# Reading a minibinder's interface with FlgN

A phenylalanine projects from a leucine-rich helix of the target, the flagellar protein FlgN from Bacillaceae. Our starting design, an 87-residue minibinder with three helices, rests against this ring and the surrounding helical surface.

Target sequence: MKSEKLIDTLNKLLALHQSLHKLGTQKTEVIKKGDIEALSSILKDENKHVMAINKLEEERKQQVMRLVSGHAIKGDEPTLTDVIEGLSSEEADKLVSLRDQLYTQLEELKSINTLNQELVYSSLQFVNYSLDLLMPRTQNMNYNKPTNKGQAEPVKRSVFDSKA

Starting binder: SDLTPAEKAEIMRRLREAEANLREAVRRYRAGEISFNDLIVALLGFIKAYRPVVDAVEPDYPVGSPEPPSPRLRRILREAREVAGLD

This is the structural model for those sequences.
Amino acid sequence: MKSEKLIDTLNKLLALHQSLHKLGTQKTEVIKKGDIEALSSILKDENKHVMAINKLEEERKQQVMRLVSGHAIKGDEPTLTDVIEGLSSEEADKLVSLRDQLYTQLEELKSINTLNQELVYSSLQFVNYSLDLLMPRTQNMNYNKPTNKGQAEPVKRSVFDSKA
Amino acid sequence: SDLTPAEKAEIMRRLREAEANLREAVRRYRAGEISFNDLIVALLGFIKAYRPVVDAVEPDYPVGSPEPPSPRLRRILREAREVAGLD
Repeated sequence: MKSEKLIDTLNKLLALHQSLHKLGTQKTEVIKKGDIEALSSILKDENKHVMAINKLEEERKQQVMRLVSGHAIKGDEPTLTDVIEGLSSEEADKLVSLRDQLYTQLEELKSINTLNQELVYSSLQFVNYSLDLLMPRTQNMNYNKPTNKGQAEPVKRSVFDSKA
Repeated sequence: SDLTPAEKAEIMRRLREAEANLREAVRRYRAGEISFNDLIVALLGFIKAYRPVVDAVEPDYPVGSPEPPSPRLRRILREAREVAGLD
């Protein structure tokens, strides 16, 4: 009863995070295929999810503050844990379950984002090698030049070799 | 192949433009000026421009494959990986 709006907001947040994870897995496949048009659709949907999540997080904060109003809290901002301590066993159990599910979804999102970052980095390294192969930098292609006489130091590729 | 010199020149122009865009996107991403998603867009833009060059040179090569099919490309990748082995 007291926490019904908060439970509803958390259910919506959970659904949006699950959908955002699905977009993350679709992004992986689109990057592998090089399908820029499909990527554009995924990024548009991703932005809508982030905007909806931000709005719901503001609502959640207000709902938490209303539920703990007038009670002592630990620290400068009330938490979901503070709300749980003031609720009936049944309402508290539901909120704990939703919190745990959201935590799991956040870990899943971190994992898929890391995977996509690693994929992009690998693709950039491949692109760099391909550019040096396909685009001549001199009048002649240098792939049989005797200037590489026992010294295995190729021309620096500064865009993808980022020591600077 | 069936490509005219004008068609080849246009393909190479688009590839050079896409390369420049990708290099700038990498620089800006490392500087914190653009998002990761912006970098992905530039990367896929380059891959799209790259496809016709591969088709003209080595049409059976699967663009986007993690390993190149030709021994020449494999050797070049190994040499460049050794240079880029800063990770």

Nothing here is measured: the structures are computed, and each change in binding reflects how a prediction model rates that variant's interface. Every design is made from, and compared with, the best so far, called the incumbent.

## The margins of the interface

Problem 1. Categorise valine 53 to glycine, in the binder's second helix: is it predicted to enhance affinity, reduce it, or be neutral?

Solution. Predicted to be affinity-neutral, so the incumbent stays. Neither residue keeps steady contact with the target. The pose shifts, bringing binder Met12 and Leu77 onto target Leu134 and binder Arg74 onto target Leu133, with no net benefit.

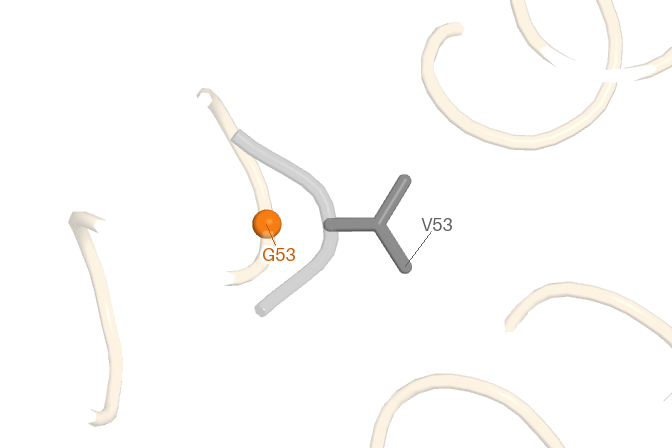
Valine 53 to glycine, with the old binder overlaid on the new pose, the old side chain gray, the new residue orange, and no target residue (otherwise blue) near enough to draw. Only one of the repeated predictions is pictured each time, with dashes for its possible hydrogen bonds; only those that persist from model to model count as bonds in the text.

Problem 2. Characterise the predicted effect on binding of arginine 72 to tryptophan, in the binder's third helix.

Solution. Neutral: predicted binding is essentially unaltered, and the incumbent remains. Tryptophan offers a broad greasy surface, but like the arginine it finds no lasting partner. As the pose moves, target Phe126 trades binder Tyr61 for binder Ala80.

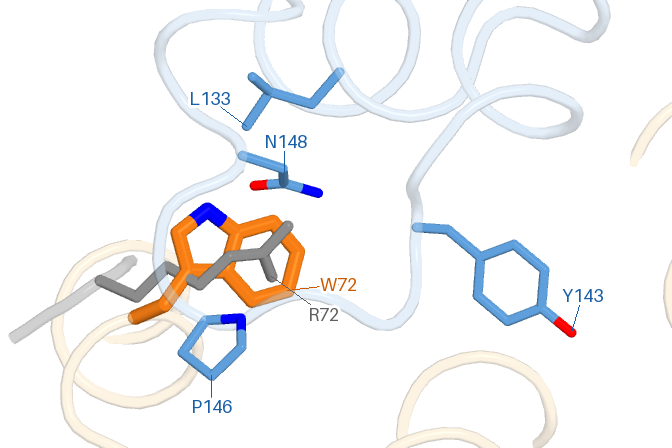
Arginine 72 to tryptophan, with target Leu133, Tyr143, Pro146 and Asn148.

## Along the second helix

Problem 3. Is glycine 45 to leucine predicted to be harmful or helpful to the complex?

Solution. Helpful in the prediction, and this design becomes the incumbent. The glycine only grazes target Ile36, whereas leucine packs against it; binder Leu77 also gains target Leu134. Covering a hydrophobic neighbour probably pays, and leucine suits a helix better than glycine does.

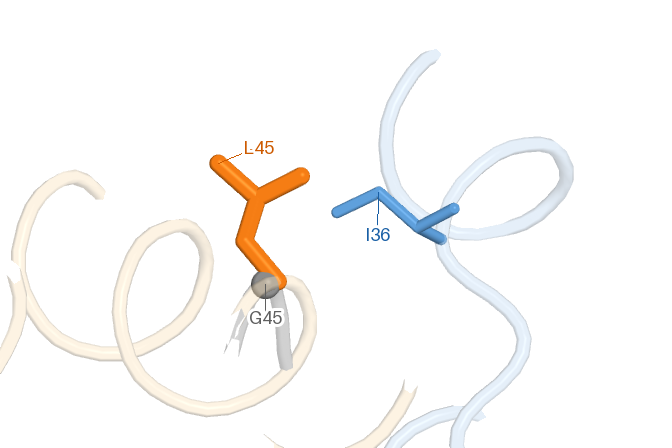
Glycine 45 to leucine, beside target Ile36.

Problem 4. Does phenylalanine 36 to leucine give the binder better predicted affinity than the incumbent has?

Solution. Yes, better predicted affinity, and the replacement is kept. The ring lies against target Asn116, Gln117 and Val120. Leucine retains the last two, while binder Tyr29 gains a hydrogen bond to target Gln117. The smaller side chain may let the neighbouring helices settle more closely.

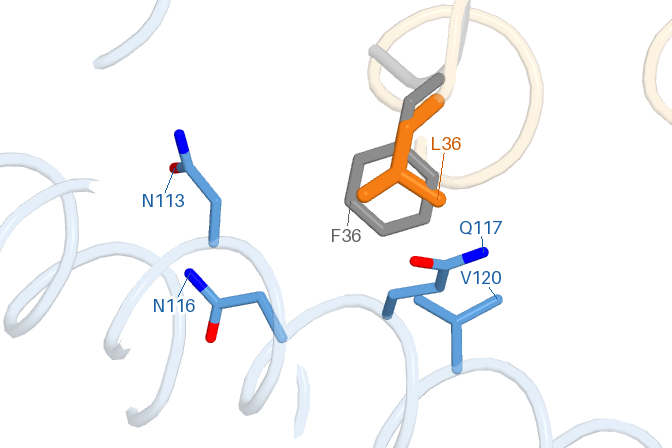
Phenylalanine 36 to leucine, with target Asn113, Asn116, Gln117 and Val120.

Problem 5. Categorise phenylalanine 46 to leucine by its predicted effect on affinity.

Solution. Strongly affinity-reducing in the prediction, so the incumbent holds. The binder's ring spans target Val127 and Leu131. With leucine, the model cannot place the binder reliably, leaving no new contacts to interpret. This patch plausibly needs more reach and surface than leucine supplies.

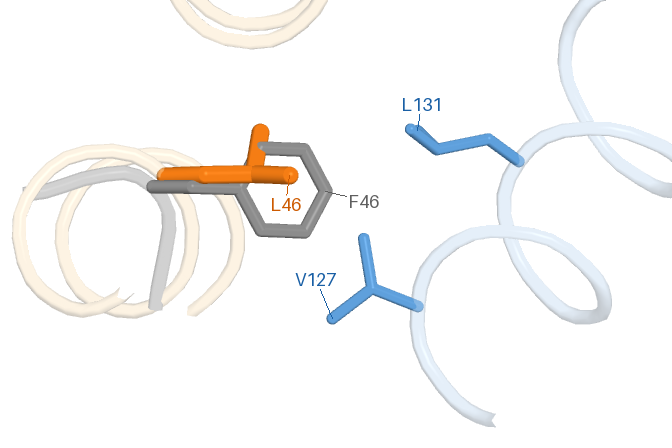
Phenylalanine 46 to leucine, with target Val127 and Leu131.

Problem 6. Characterise the predicted effect of phenylalanine 46 to tryptophan together with serine 65 to proline, in the binder's long loop.

Solution. Favourable: predicted binding improves, and both replacements enter the incumbent. Tryptophan keeps target Val127 and Leu131 covered, and proline packs on target Phe126, which serine only brushes. Binder Tyr61 leaves that ring as Glu67 arrives; binder Pro66 gains target Leu119, and binder Val53 gains target Leu134. A larger aromatic and a stiffer loop could each help, but their contributions cannot be separated.

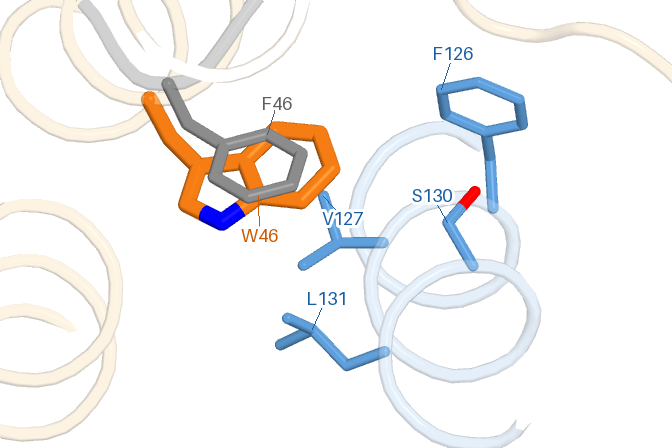
Phenylalanine 46 to tryptophan, with target Phe126, Val127, Ser130 and Leu131.

## The pocket and the ends of the interface

Problem 7. Are leucine 44 to asparagine and arginine 81 to leucine, in the binder's second and third helices, together predicted to harm or help?

Solution. Very harmful in the prediction; neither is kept. Binder Leu44 fills a pocket formed by target Ile31, Gly34, Ile36 and Leu39, and polar asparagine loses both isoleucines. Position 81 lets go of target Pro136. The pose shifts, and binder Pro66 and Glu67 lose their target contacts. A polar group in a greasy pocket is a likely cost, though either replacement could contribute.

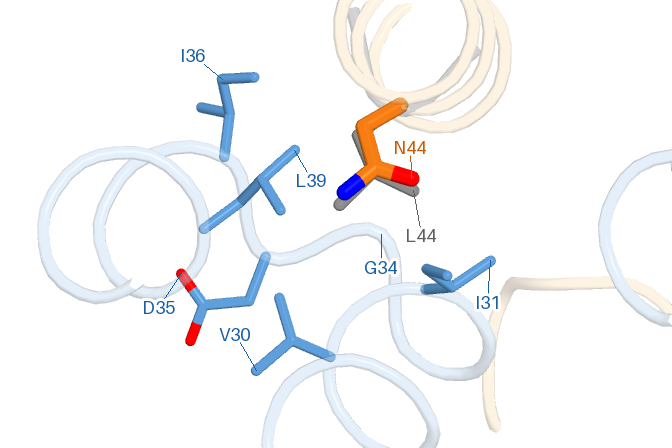
Leucine 44 to asparagine, with target Ile31, Gly34, Ile36 and Leu39.

Problem 8. Do tyrosine 29 to phenylalanine, in the binder's first helix, and leucine 36 to aspartate give better predicted affinity than the incumbent has?

Solution. No, far poorer predicted affinity, and both are dropped. In a shifted pose, binder position 29 loses its hydrogen bond to target Gln117 and its packing on target Tyr121. Aspartate bonds to Gln117 instead but abandons target Val120. That bond apparently cannot repay the lost packing, although blame cannot be assigned to one replacement.

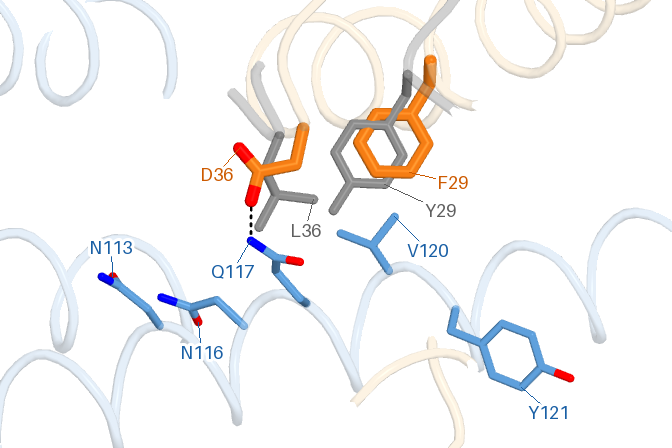
Leucine 36 to aspartate and tyrosine 29 to phenylalanine, with target Gln117, Val120 and Tyr121.

## The first helix, the loop and the pocket

Problem 9. Categorise the predicted effect of glutamate 19 to tyrosine, in the binder's first helix, with glutamate 67 to glutamine, in its loop.

Solution. Predicted to be affinity-reducing; the incumbent stays. Tyrosine extends the glutamate's contact with target Leu131 to Leu134 and Met135, while glutamine scarcely reaches target Phe126. The pose shifts: binder Leu15 and Arg16 move from target Met135 to Leu134, and binder Tyr50 loses target Phe126. This pair alone cannot show which replacement matters.

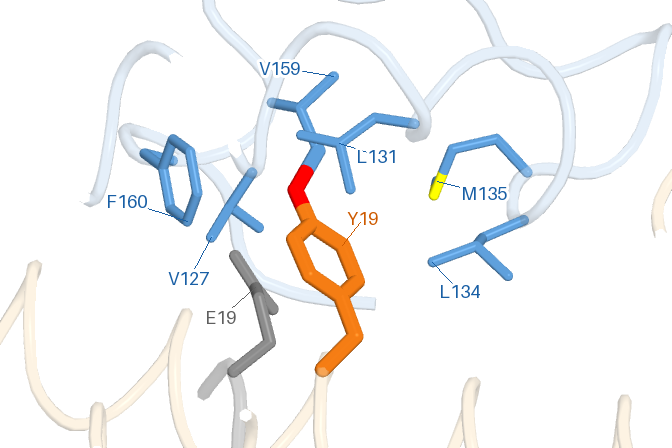
Glutamate 19 to tyrosine, with target Val127, Leu131, Leu134 and Met135.

Problem 10. Characterise the predicted effect of glutamate 19 to tyrosine with glutamate 58 to aspartate, also in the binder's loop.

Solution. Unfavourable: predicted binding suffers, and neither is retained. Neither acid at position 58 holds a target contact. Tyrosine again reaches target Leu131, Leu134 and Met135, and binder Leu15, Arg16 and Tyr50 lose the same partners as before. The repetition casts suspicion on the tyrosine.

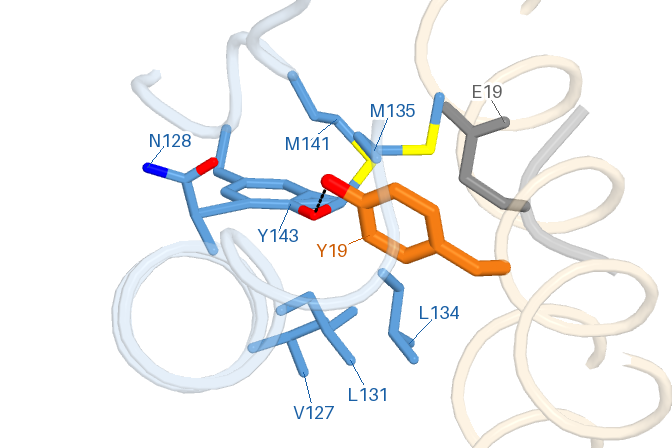
Glutamate 19 to tyrosine, with target Asn128, Leu131, Leu134 and Met135.

Problem 11. Are leucine 44 to phenylalanine and leucine 86 to alanine, near the binder's C-terminus, together predicted to harm or help?

Solution. Very harmful in the prediction, so the incumbent stands. Phenylalanine keeps three pocket contacts but loses target Ile31, and alanine gives up a faint touch on target Leu134. The pose moves, separating binder Leu45, Glu67 and Leu73 from target Ile36, Phe126 and Tyr129 respectively. The ring may fit the pocket badly despite being hydrophobic, but it is not tested alone.

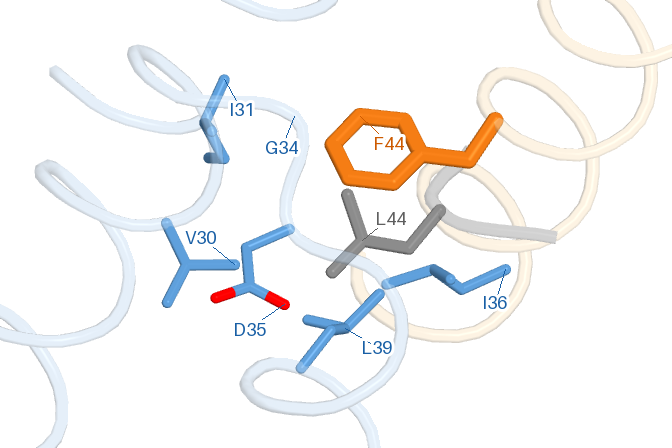
Leucine 44 to phenylalanine, with target Ile31, Gly34, Ile36 and Leu39.

Problem 12. Does glutamate 19 to tyrosine, alone, give better predicted affinity than the incumbent has?

Solution. No, poorer predicted affinity, and the glutamate stays. Beyond target Leu131, tyrosine touches Val127, Leu134, Met135 and Phe160. Yet the pose shifts, binder Leu15 and Arg16 again leave target Met135, and binder Tyr50 leaves target Phe126. The bulky ring seems to win its contacts at the expense of the overall fit.

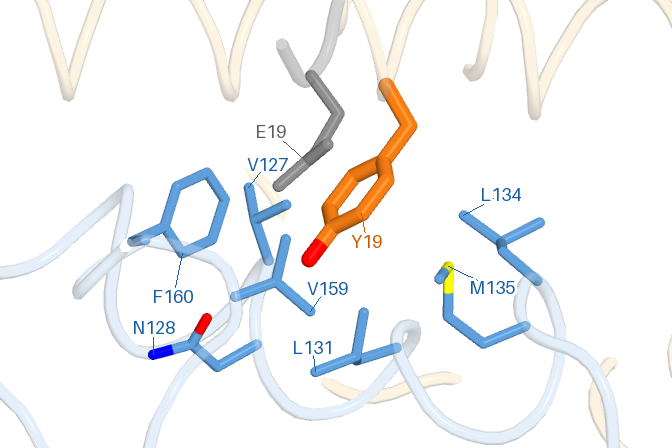
Glutamate 19 to tyrosine, with target Val127, Leu131, Leu134, Met135 and Phe160.

Problem 13. Categorise glutamate 67 to glutamine, alone, by its predicted effect on affinity.

Solution. Affinity-reducing in the prediction, leaving the incumbent unchanged. Glutamate packs on target Phe126, while glutamine hardly meets it. In the shifted pose, binder Trp46 slides from target Leu131 to Ser130, and binder Leu15 and Arg16 lose target Met135. The contacts do not explain why removing this charge matters.

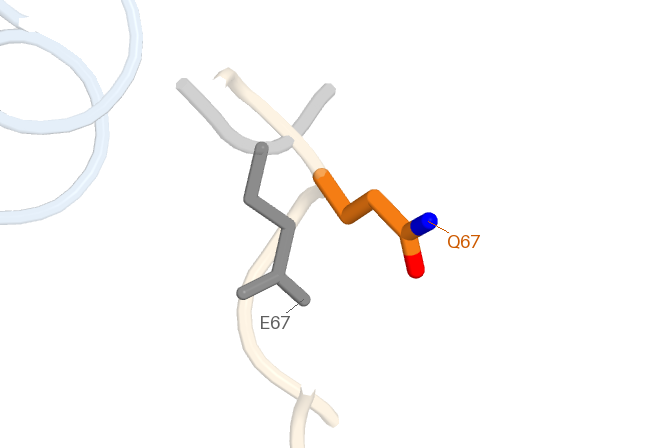
Glutamate 67 to glutamine, with the old binder overlaid on the new pose and no target residue near enough to draw.

## The second and third helices and the loop between

Problem 14. Characterise the predicted effect of lysine 48 to leucine, in the binder's second helix, with arginine 81 to methionine.

Solution. Strongly unfavourable: predicted binding suffers greatly, and both are discarded. Lysine skims target Ile36 and Glu37, whereas leucine packs on Ile36. Methionine contacts target Leu134 in place of Pro136. Binder Pro66 loses target Leu119 and Ser122, and binder Glu67 loses target Phe126. The same loop losses occur in design 7, hinting that binder Arg81 helps position the binder, though neither design isolates it.

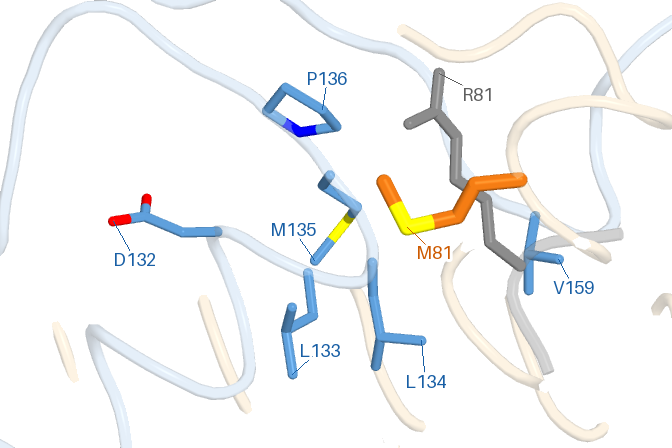
Arginine 81 to methionine, with the old binder overlaid on the new pose, near target Leu134, Met135 and Pro136.

Problem 15. Are leucine 44 to alanine and tyrosine 50 to leucine, both in the binder's second helix, together predicted to harm or help?

Solution. Harmful in the prediction; the incumbent remains. Alanine reaches only Gly34 in the target's pocket. Leucine at 50 keeps target Phe126 but loses Ser130 and Leu134. Both smaller side chains cover less hydrophobic surface, which probably explains the decline, in unknown shares.

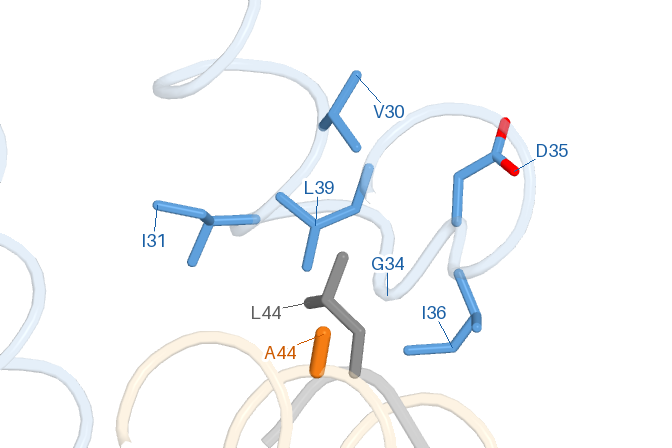
Leucine 44 to alanine, with target Ile31, Gly34, Ile36 and Leu39.

Problem 16. Do proline 65 to tyrosine and leucine 73 to tryptophan, in the binder's loop and third helix, give better predicted affinity than the incumbent has?

Solution. No, poorer predicted affinity, so neither is adopted. Position 65 leaves target Phe126 for Lys32. Tryptophan keeps target Tyr129, adds Phe126 and hydrogen-bonds to Ser130, which binder Tyr50 no longer packs against. Lost loop rigidity or crowding by tryptophan could each be responsible.

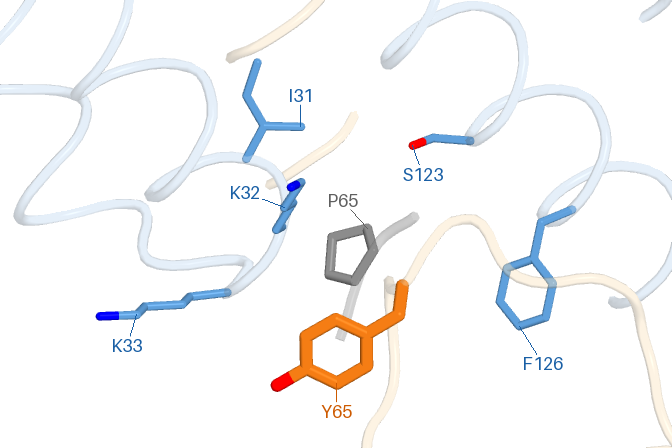
Proline 65 to tyrosine, with target Ile31, Lys32, Lys33, Ser123 and Phe126.

## What FlgN wants from a binder

Design 6 is the overall best, carrying glycine 45 to leucine, phenylalanine 36 to leucine, phenylalanine 46 to tryptophan and serine 65 to proline. Its interface is confidently modelled, and its predicted binding is far better than the starting design's.

Final binder: SDLTPAEKAEIMRRLREAEANLREAVRRYRAGEISLNDLIVALLLWIKAYRPVVDAVEPDYPVGPPEPPSPRLRRILREAREVAGLD

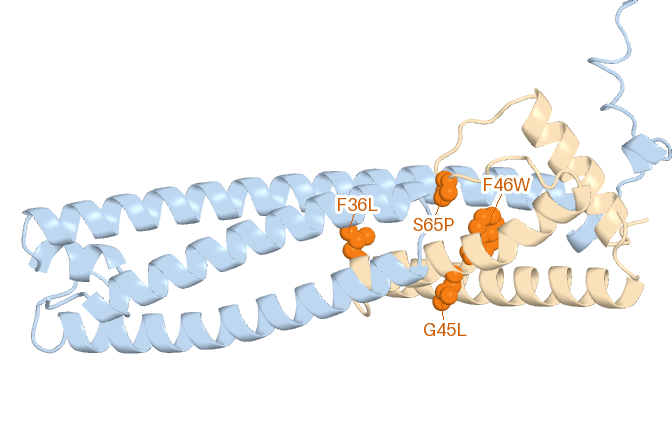
The final complex, with the target pale blue, the binder pale orange, and side chains that differ from the start as orange spheres.

The predictions favour a well-fitted hydrophobic face on the binder's second helix: leucine at 36 against target Val120, leucine at 45 against target Ile36, and a large aromatic at 46 across target Val127 and Leu131. On evidence from paired replacements, they also favour binder Leu44 in the pocket beside target Ile31, Tyr50 and Pro65 against target Phe126, Tyr29 bonded to target Gln117, and Arg81 beside target Pro136.

In the binder, the predictions argue against leucine at 46, tyrosine at 19 and glutamine at 67, and more tentatively against aspartate at 36 or a polar, tiny or aromatic side chain at 44. Above all, they disfavour gaining local contacts while loosening the hold on target Phe126 and Met135.